Target, a ChrR-like cupin domain-containing protein from Colletotrichum: MPLAPKVWIKLVKLSPETGSYTVIVRAEKGGVLPRHRHIESAEIYVIRGDGKHPQTGHFAQGDYVSERKGAVHDPLVFEDEVEMFMMSNGPSAFIDDEGRDLFLMDVPMLQHLADSTSEATCLCEDLNIS

Starting binder, a nanobody: QVQLVESGGGSVQAGGSLRLSCAASGSTSNIWFRAWFRQAPGKGREGVAVIFSGPFYADAVKGRFTISQDNAKNTLYLQMNSLKPEDTAMYYCAALKFIYDSDDPDTVTQKTYWGQGTQVTVSS

The predicted pose of the binder on its target:
Amino acid sequence: MPLAPKVWIKLVKLSPETGSYTVIVRAEKGGVLPRHRHIESAEIYVIRGDGKHPQTGHFAQGDYVSERKGAVHDPLVFEDEVEMFMMSNGPSAFIDDEGRDLFLMDVPMLQHLADSTSEATCLCEDLNIS
Amino acid sequence: QVQLVESGGGSVQAGGSLRLSCAASGSTSNIWFRAWFRQAPGKGREGVAVIFSGPFYADAVKGRFTISQDNAKNTLYLQMNSLKPEDTAMYYCAALKFIYDSDDPDTVTQKTYWGQGTQVTVSS
Repeated sequence: MPLAPKVWIKLVKLSPETGSYTVIVRAEKGGVLPRHRHIESAEIYVIRGDGKHPQTGHFAQGDYVSERKGAVHDPLVFEDEVEMFMMSNGPSAFIDDEGRDLFLMDVPMLQHLADSTSEATCLCEDLNIS
Repeated sequence: QVQLVESGGGSVQAGGSLRLSCAASGSTSNIWFRAWFRQAPGKGREGVAVIFSGPFYADAVKGRFTISQDNAKNTLYLQMNSLKPEDTAMYYCAALKFIYDSDDPDTVTQKTYWGQGTQVTVSS
């Protein structure tokens, strides 16, 4: 599922009861992970590839990254293909230059994104009624 | 630079409908997502609907509002049905764009553009 330019996610597990979720993030060369804030903590394992984070430096295959609650990250450009396993304990927010929340990545959003890629079709003349 | 201009606001009785439009002009390539936000008097700005891979809605408007876009016209729409007095707010269009630094390929700038807003007023 596309998340950002040349960045997409695969759902592994959604836990509506706790608000936690697990995804595999895959980025292609030139992919951009937008500016975001971890509302709750997240645990990340680099499955393959390497890169350079503007705040924390180099990361590579086999690295384990723990993002604290409230951590803020500037946009990250992936210079090479990267694949990461991420377990998040709650929402992350994509934010603007002033730190204002634009959009949440949370269980409801991920569930909706998964459902919209399913074969549930209407003839889209139906704006709920039409 | 991206310029966003909203239209379609106005006054309507509860239960009525309005359709907002947001025309984009300028350098509109590399826009990641487009969105509608709203701000009621004395409250913070809140997200209403976004579209980046598919449409997403705030709980308060789900099932009543529909976000869509016409790429040929560079126009974002918000169809608002079954309007309630609590929907009264200034509605803002937003677009988020990535700008790459030609001198430093490891760096990208994220820029969010906002329209001036269009007022929606729903009377009881």

The site combines the target's N-terminal stretch (P2 to P5), strand and loop residues such as V32, P34, V77, L102 and F103, and a helix carrying M109, H112 and L113. Numbering is sequential along each chain, not by an antibody scheme. All structures and outcomes are computed, and none is measured. Each step substitutes binder residues in the reference, the best design so far.

## Step 1

Problem: Could F33A/G54I weaken the interaction with the target?

Solution: Unlikely; it is predicted to strengthen it. In CDR2, G54 has no steady contact, whereas I54 packs against target L113. In CDR1, A33 gives up the contact with target L102, which binder W32 picks up while losing its hydrogen bond to target L3. Covering the helix with a hydrophobic side chain plausibly helps, but neither substitution is tested alone. This becomes the reference.

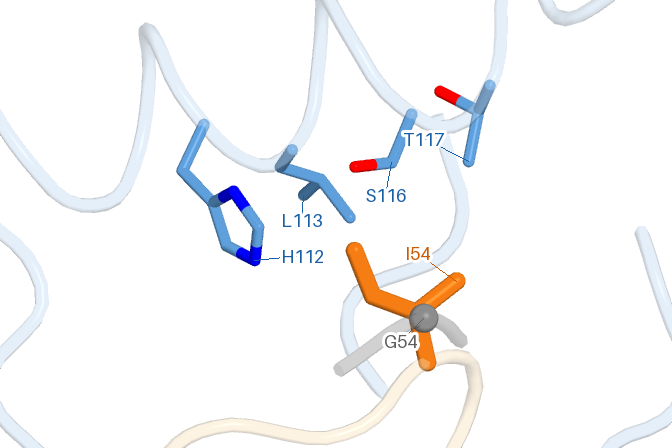
G54I beside target H112, L113, S116 and T117, with the old side chain gray, the new one orange and target residues blue. Each close-up shows one of several predicted models, with close polar atoms joined by dashes; the description keeps to bonds found in a majority of the models.

## Step 2

Problem: Does Q110E help or harm binding?

Solution: It is predicted to harm it. Q110, in CDR3, hydrogen-bonds to the backbone of target R35 and I95; E110 keeps only the R35 bond. Glutamate lacks the amide's hydrogen-bond donor, which may explain the loss. The reference stays.

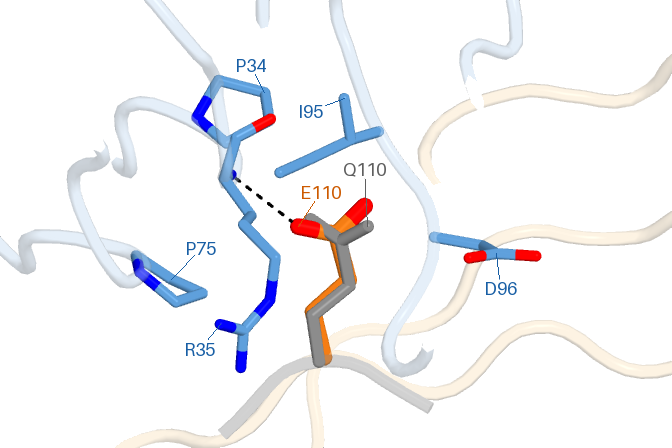
Q110E with target P34, R35, P75, I95 and D96.

## Step 3

Problem: Say whether F56M/L96A/T112H hurts or helps binding.

Solution: It hurts greatly, by prediction. In the reference, F56 in CDR2 lies against target M109 and H112. In CDR3, L96 touches target D96 and L102, and T112 hydrogen-bonds to target D97. The variant cannot be placed reliably on the target, so its contacts are unknown and no single substitution can be blamed. It is set aside.

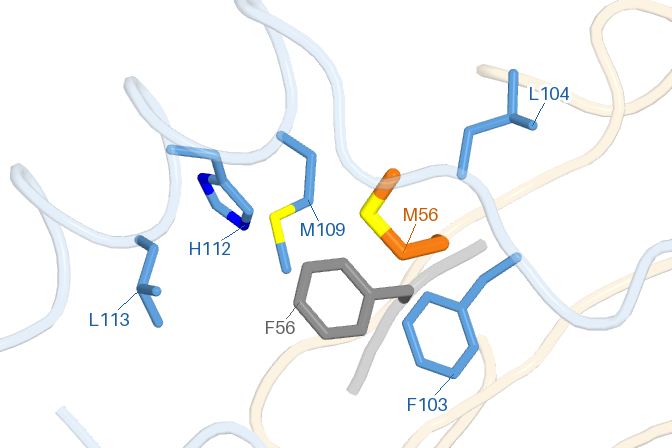
F56M with target F103, M109, H112 and L113.

## Step 4

Problem: Does L96M make the binder stick better?

Solution: No, predicted binding gets worse. Methionine still reaches target L102 but loses target D96, and framework F37 loses target R100. Other contacts appear, including binder T112 on that same D96, so the contacts do not clearly explain the decline. L96 remains.

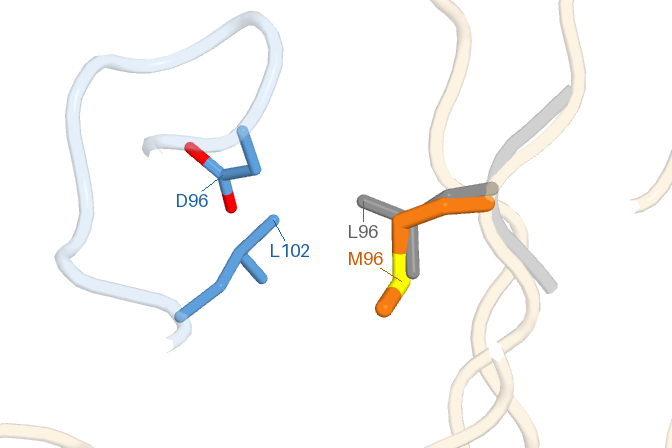
L96M with target D96 and L102.

## Step 5

Problem: How does F98L/Q110L compare with the reference in affinity?

Solution: It is predicted to fall far short. F98, in CDR3, rests on target P5, V32 and P34, and Q110 bonds to the target backbone. Leucine offers neither a broad ring nor a polar tip, so both losses could matter, but the modelled complex is too uncertain to show new contacts. Neither is kept.

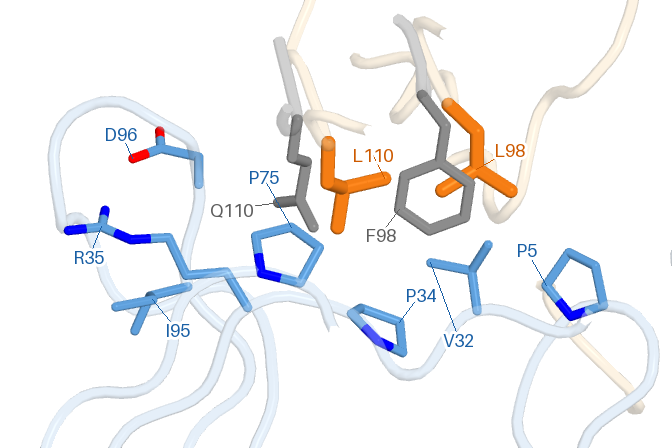
F98L/Q110L with target P5, V32, P34, R35 and I95.

## Step 6

Problem: Could L96S/T109S weaken the interaction?

Solution: Unlikely; it is expected to stay similar. S96 loses target D96 and only grazes target L102, while CDR3 position 109 brushes target P75 before and after. Binder T112 and W114 gain contacts with target D96 and R100, respectively, perhaps compensating. Position 96 seems not to need bulk. The reference stays.

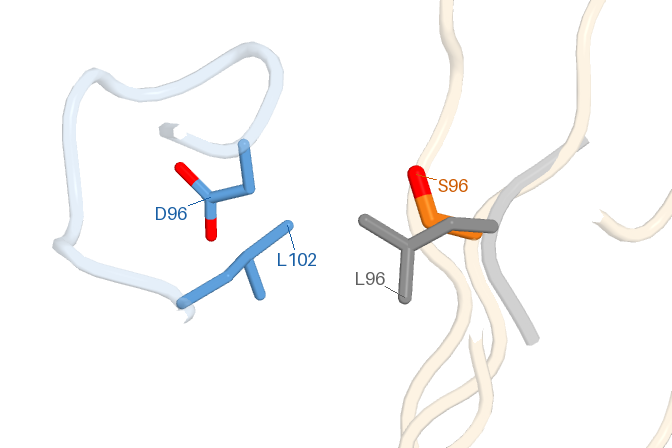
L96S with target D96 and L102.

## Step 7

Problem: Is F56L a help or a harm to binding?

Solution: A help, the prediction says. Leucine keeps target M109 and trades target H112 for F103, while binder Y100 regains a contact with target V32. The smaller, branched side chain may fit better between these hydrophobic neighbours. This is the new reference.

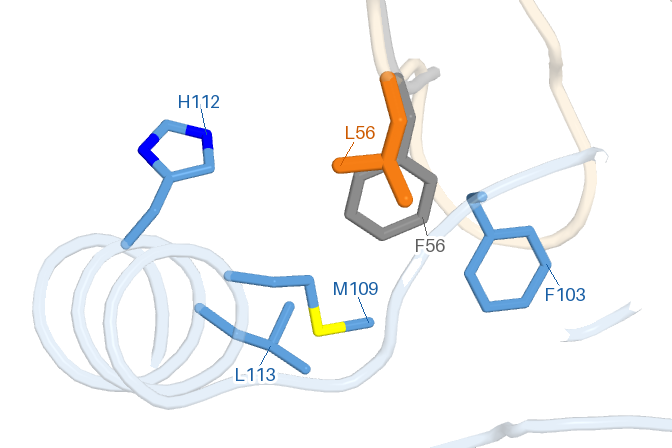
F56L with target F103, M109, H112 and L113.

## Step 8

Problem: Say whether F52K/I54V hurts or helps binding.

Solution: It is predicted to hurt. F52, in CDR2, contacts target L3 and F103; lysine keeps only F103. V54 still touches target L113, but binder S53 loses its hydrogen bond to the backbone of target P2. A charge probably suits this oily patch poorly, though the shorter valine may contribute. Both are dropped.

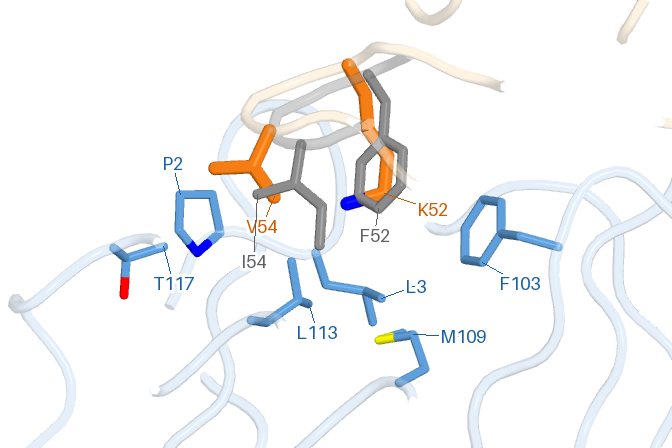
F52K/I54V with target P2, L3, F103 and L113.

## Step 9

Problem: Does S29D/S53T make the binder stick better?

Solution: No, predicted binding stays roughly where it was. Position 29, in CDR1, has no lasting contact either way. T53 preserves serine's packing and hydrogen bond at target P2 and, with an extra methyl group, also reaches target L113. That brings no clear gain here, so the reference stays.

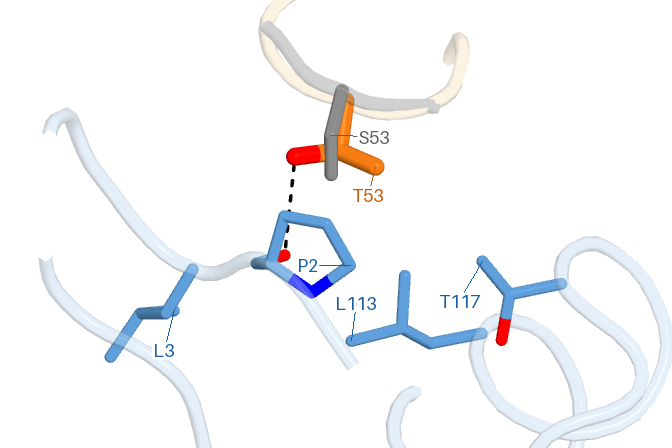
S53T with target P2, L3, L113 and T117.

## Step 10

Problem: How does Q110F compare with the reference in affinity?

Solution: Its predicted affinity is far lower. The ring packs against target V32, P34 and P75 but forfeits the hydrogen bonds to target R35 and I95, and binder F98 loses target P34. New contacts elsewhere do not make up for this. Together with Q110E, this suggests that the position needs glutamine's hydrogen bonding. Q110 remains.

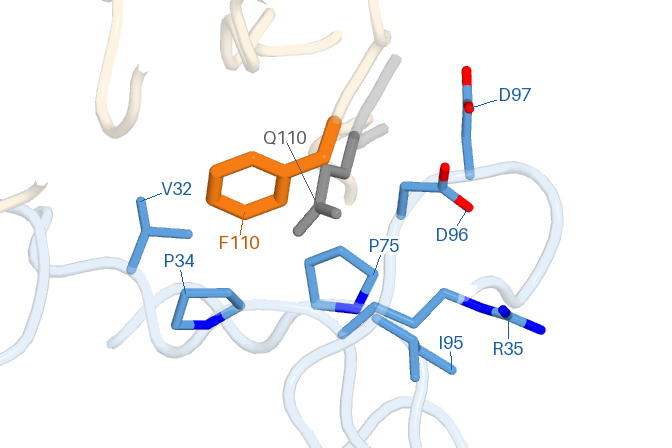
Q110F with target V32, P34, R35, P75 and I95.

## Step 11

Problem: Could S53T/L96V/Y100F weaken the interaction?

Solution: Unlikely; it is expected to strengthen it. T53 again adds target L113, and V96 keeps target L102 while releasing D96. In CDR3, Y100 touches target V32, whereas F100 touches both V32 and V77, a nonpolar surface that may suit a ring without a hydroxyl. Binder F52 and I54 also gain target M109 and H112, respectively. No substitution is isolated, so the credit goes to the set, which becomes the reference.

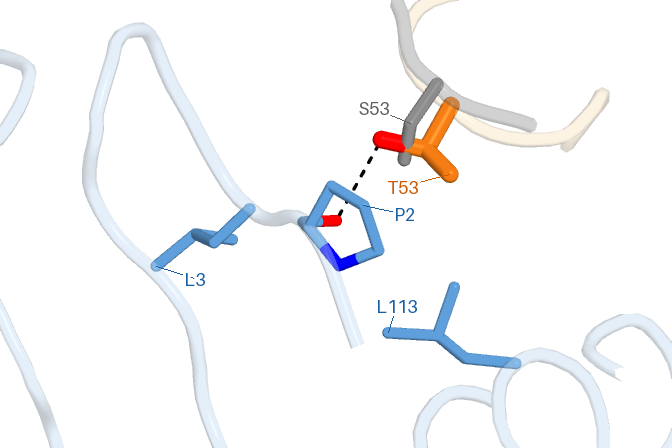
S53T with target P2, L3 and L113.

## Step 12

Problem: Does D106N help or harm binding?

Solution: Neither, really, by prediction. D106, in CDR3, sits against the like-charged target E79. Asparagine removes that repulsion and forms a hydrogen bond with E79. The contacts do not explain why this brings no gain. D106 remains.

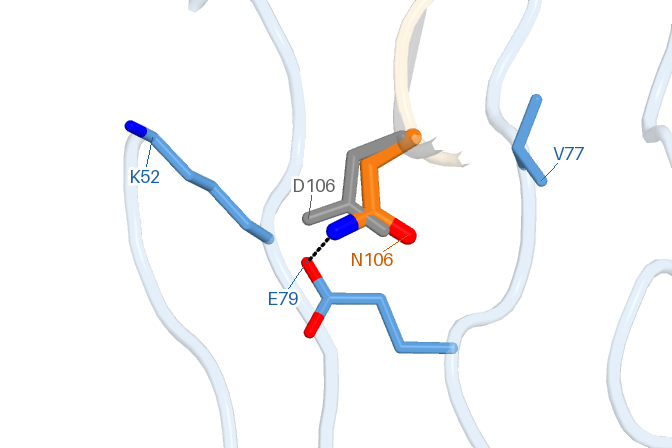
D106N with target K52, V77 and E79.

## Step 13

Problem: Say whether W32V/F98I/F100N hurts or helps binding.

Solution: It is predicted to hurt badly. Binder W32 bonds to the backbone of target L3 and packs against target A4, P5, P34, F94 and F103; valine keeps only P5. I98 retains target V32 and gains P75 but loses P5 and P34, and N100 makes no steady contact. Binder F52 takes over some of tryptophan's partners. Removing three rings probably leaves the surface poorly covered, though their separate roles are unresolved. The reference stays.

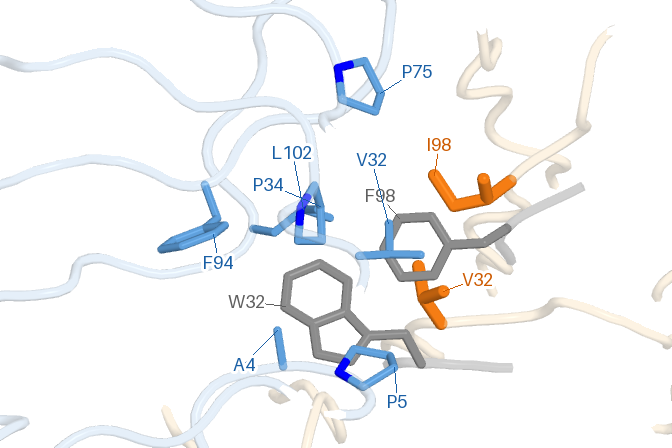
W32V/F98I with target A4, P5, V32, P34, P75 and F94.

## Step 14

Problem: Does F98T make the binder stick better?

Solution: No, it is predicted to bind worse. Threonine holds target V32 but loses P5 and P34. Aromatic rings stack well against prolines, so this lone substitution suggests that the ring matters, consistent with the leucine and isoleucine variants. F98 remains.

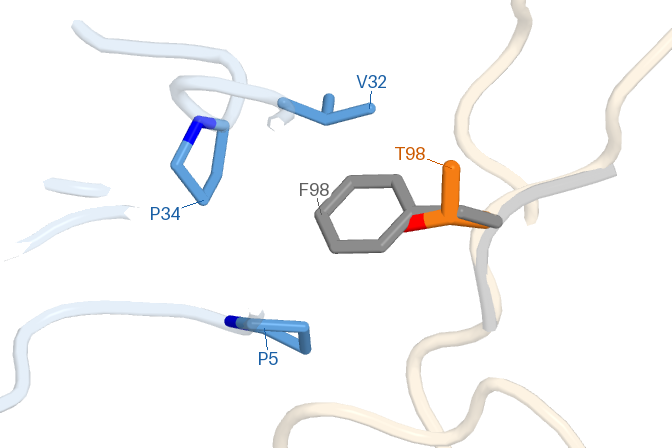
F98T with target P5, V32 and P34.

## Step 15

Problem: How does F52M/I54T compare with the reference in affinity?

Solution: It falls short in predicted affinity. M52 keeps target F103 but loses L3 and M109, and T54 keeps target L113 but loses H112. Between them, binder T53 loses its hydrogen bond to target P2 and its contact with target L113. As in step 8, altering both positions seems to loosen CDR2. Neither is kept.

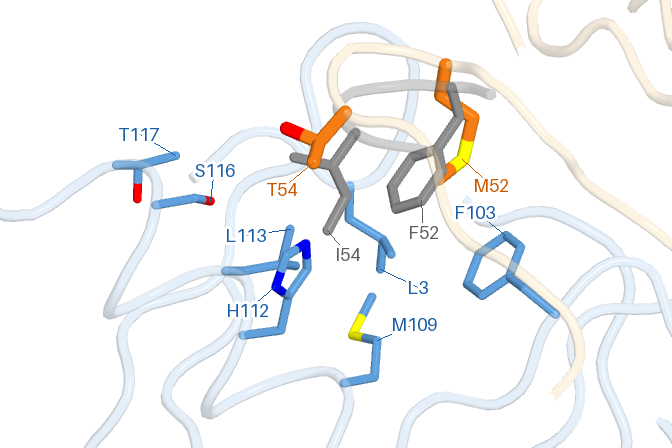
F52M/I54T with target L3, F103, M109, H112 and L113.

## What the target wants

The best design comes from step 11 and carries F33A/S53T/G54I/F56L/L96V/Y100F. Its interface is modelled with confidence, and its predicted binding is far better than the start's.

Final binder: QVQLVESGGGSVQAGGSLRLSCAASGSTSNIWARAWFRQAPGKGREGVAVIFTIPLYADAVKGRFTISQDNAKNTLYLQMNSLKPEDTAMYYCAAVKFIFDSDDPDTVTQKTYWGQGTQVTVSS

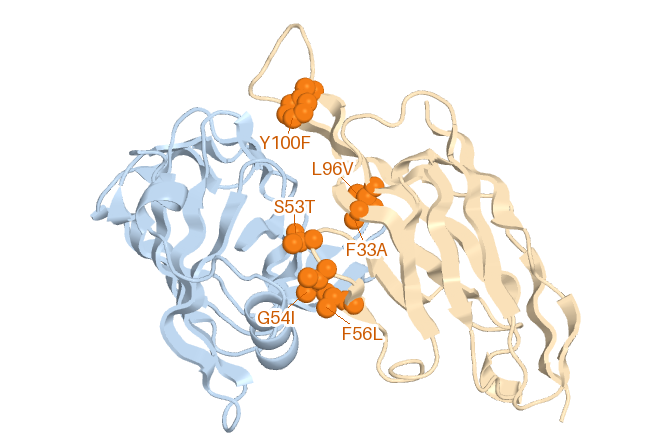
The final complex, with the target pale blue, the binder pale orange and side chains that differ from the start as orange spheres.

The predictions favor aromatic cover for the target's nonpolar surface: binder W32 and F98 around target P5 and P34, binder F52 on target L3, F103 and M109, and binder F100 on target V32 and V77. Of these, only F98 is tested alone. Along the target helix they favor aliphatic side chains, with binder I54 on L113 and binder L56 between M109 and F103. The main polar requirement appears to be binder Q110, bonding to the backbone of target R35 and I95. Binder T53 and T112 add hydrogen bonds to target P2 and D97.

The predictions argue against replacing Q110 with an acidic or hydrophobic residue, shrinking F98, altering F52 and I54 together, or using methionine at binder position 96, where valine and serine are tolerated in combinations. They show little preference among the residues tried at binder positions 29, 106 and 109.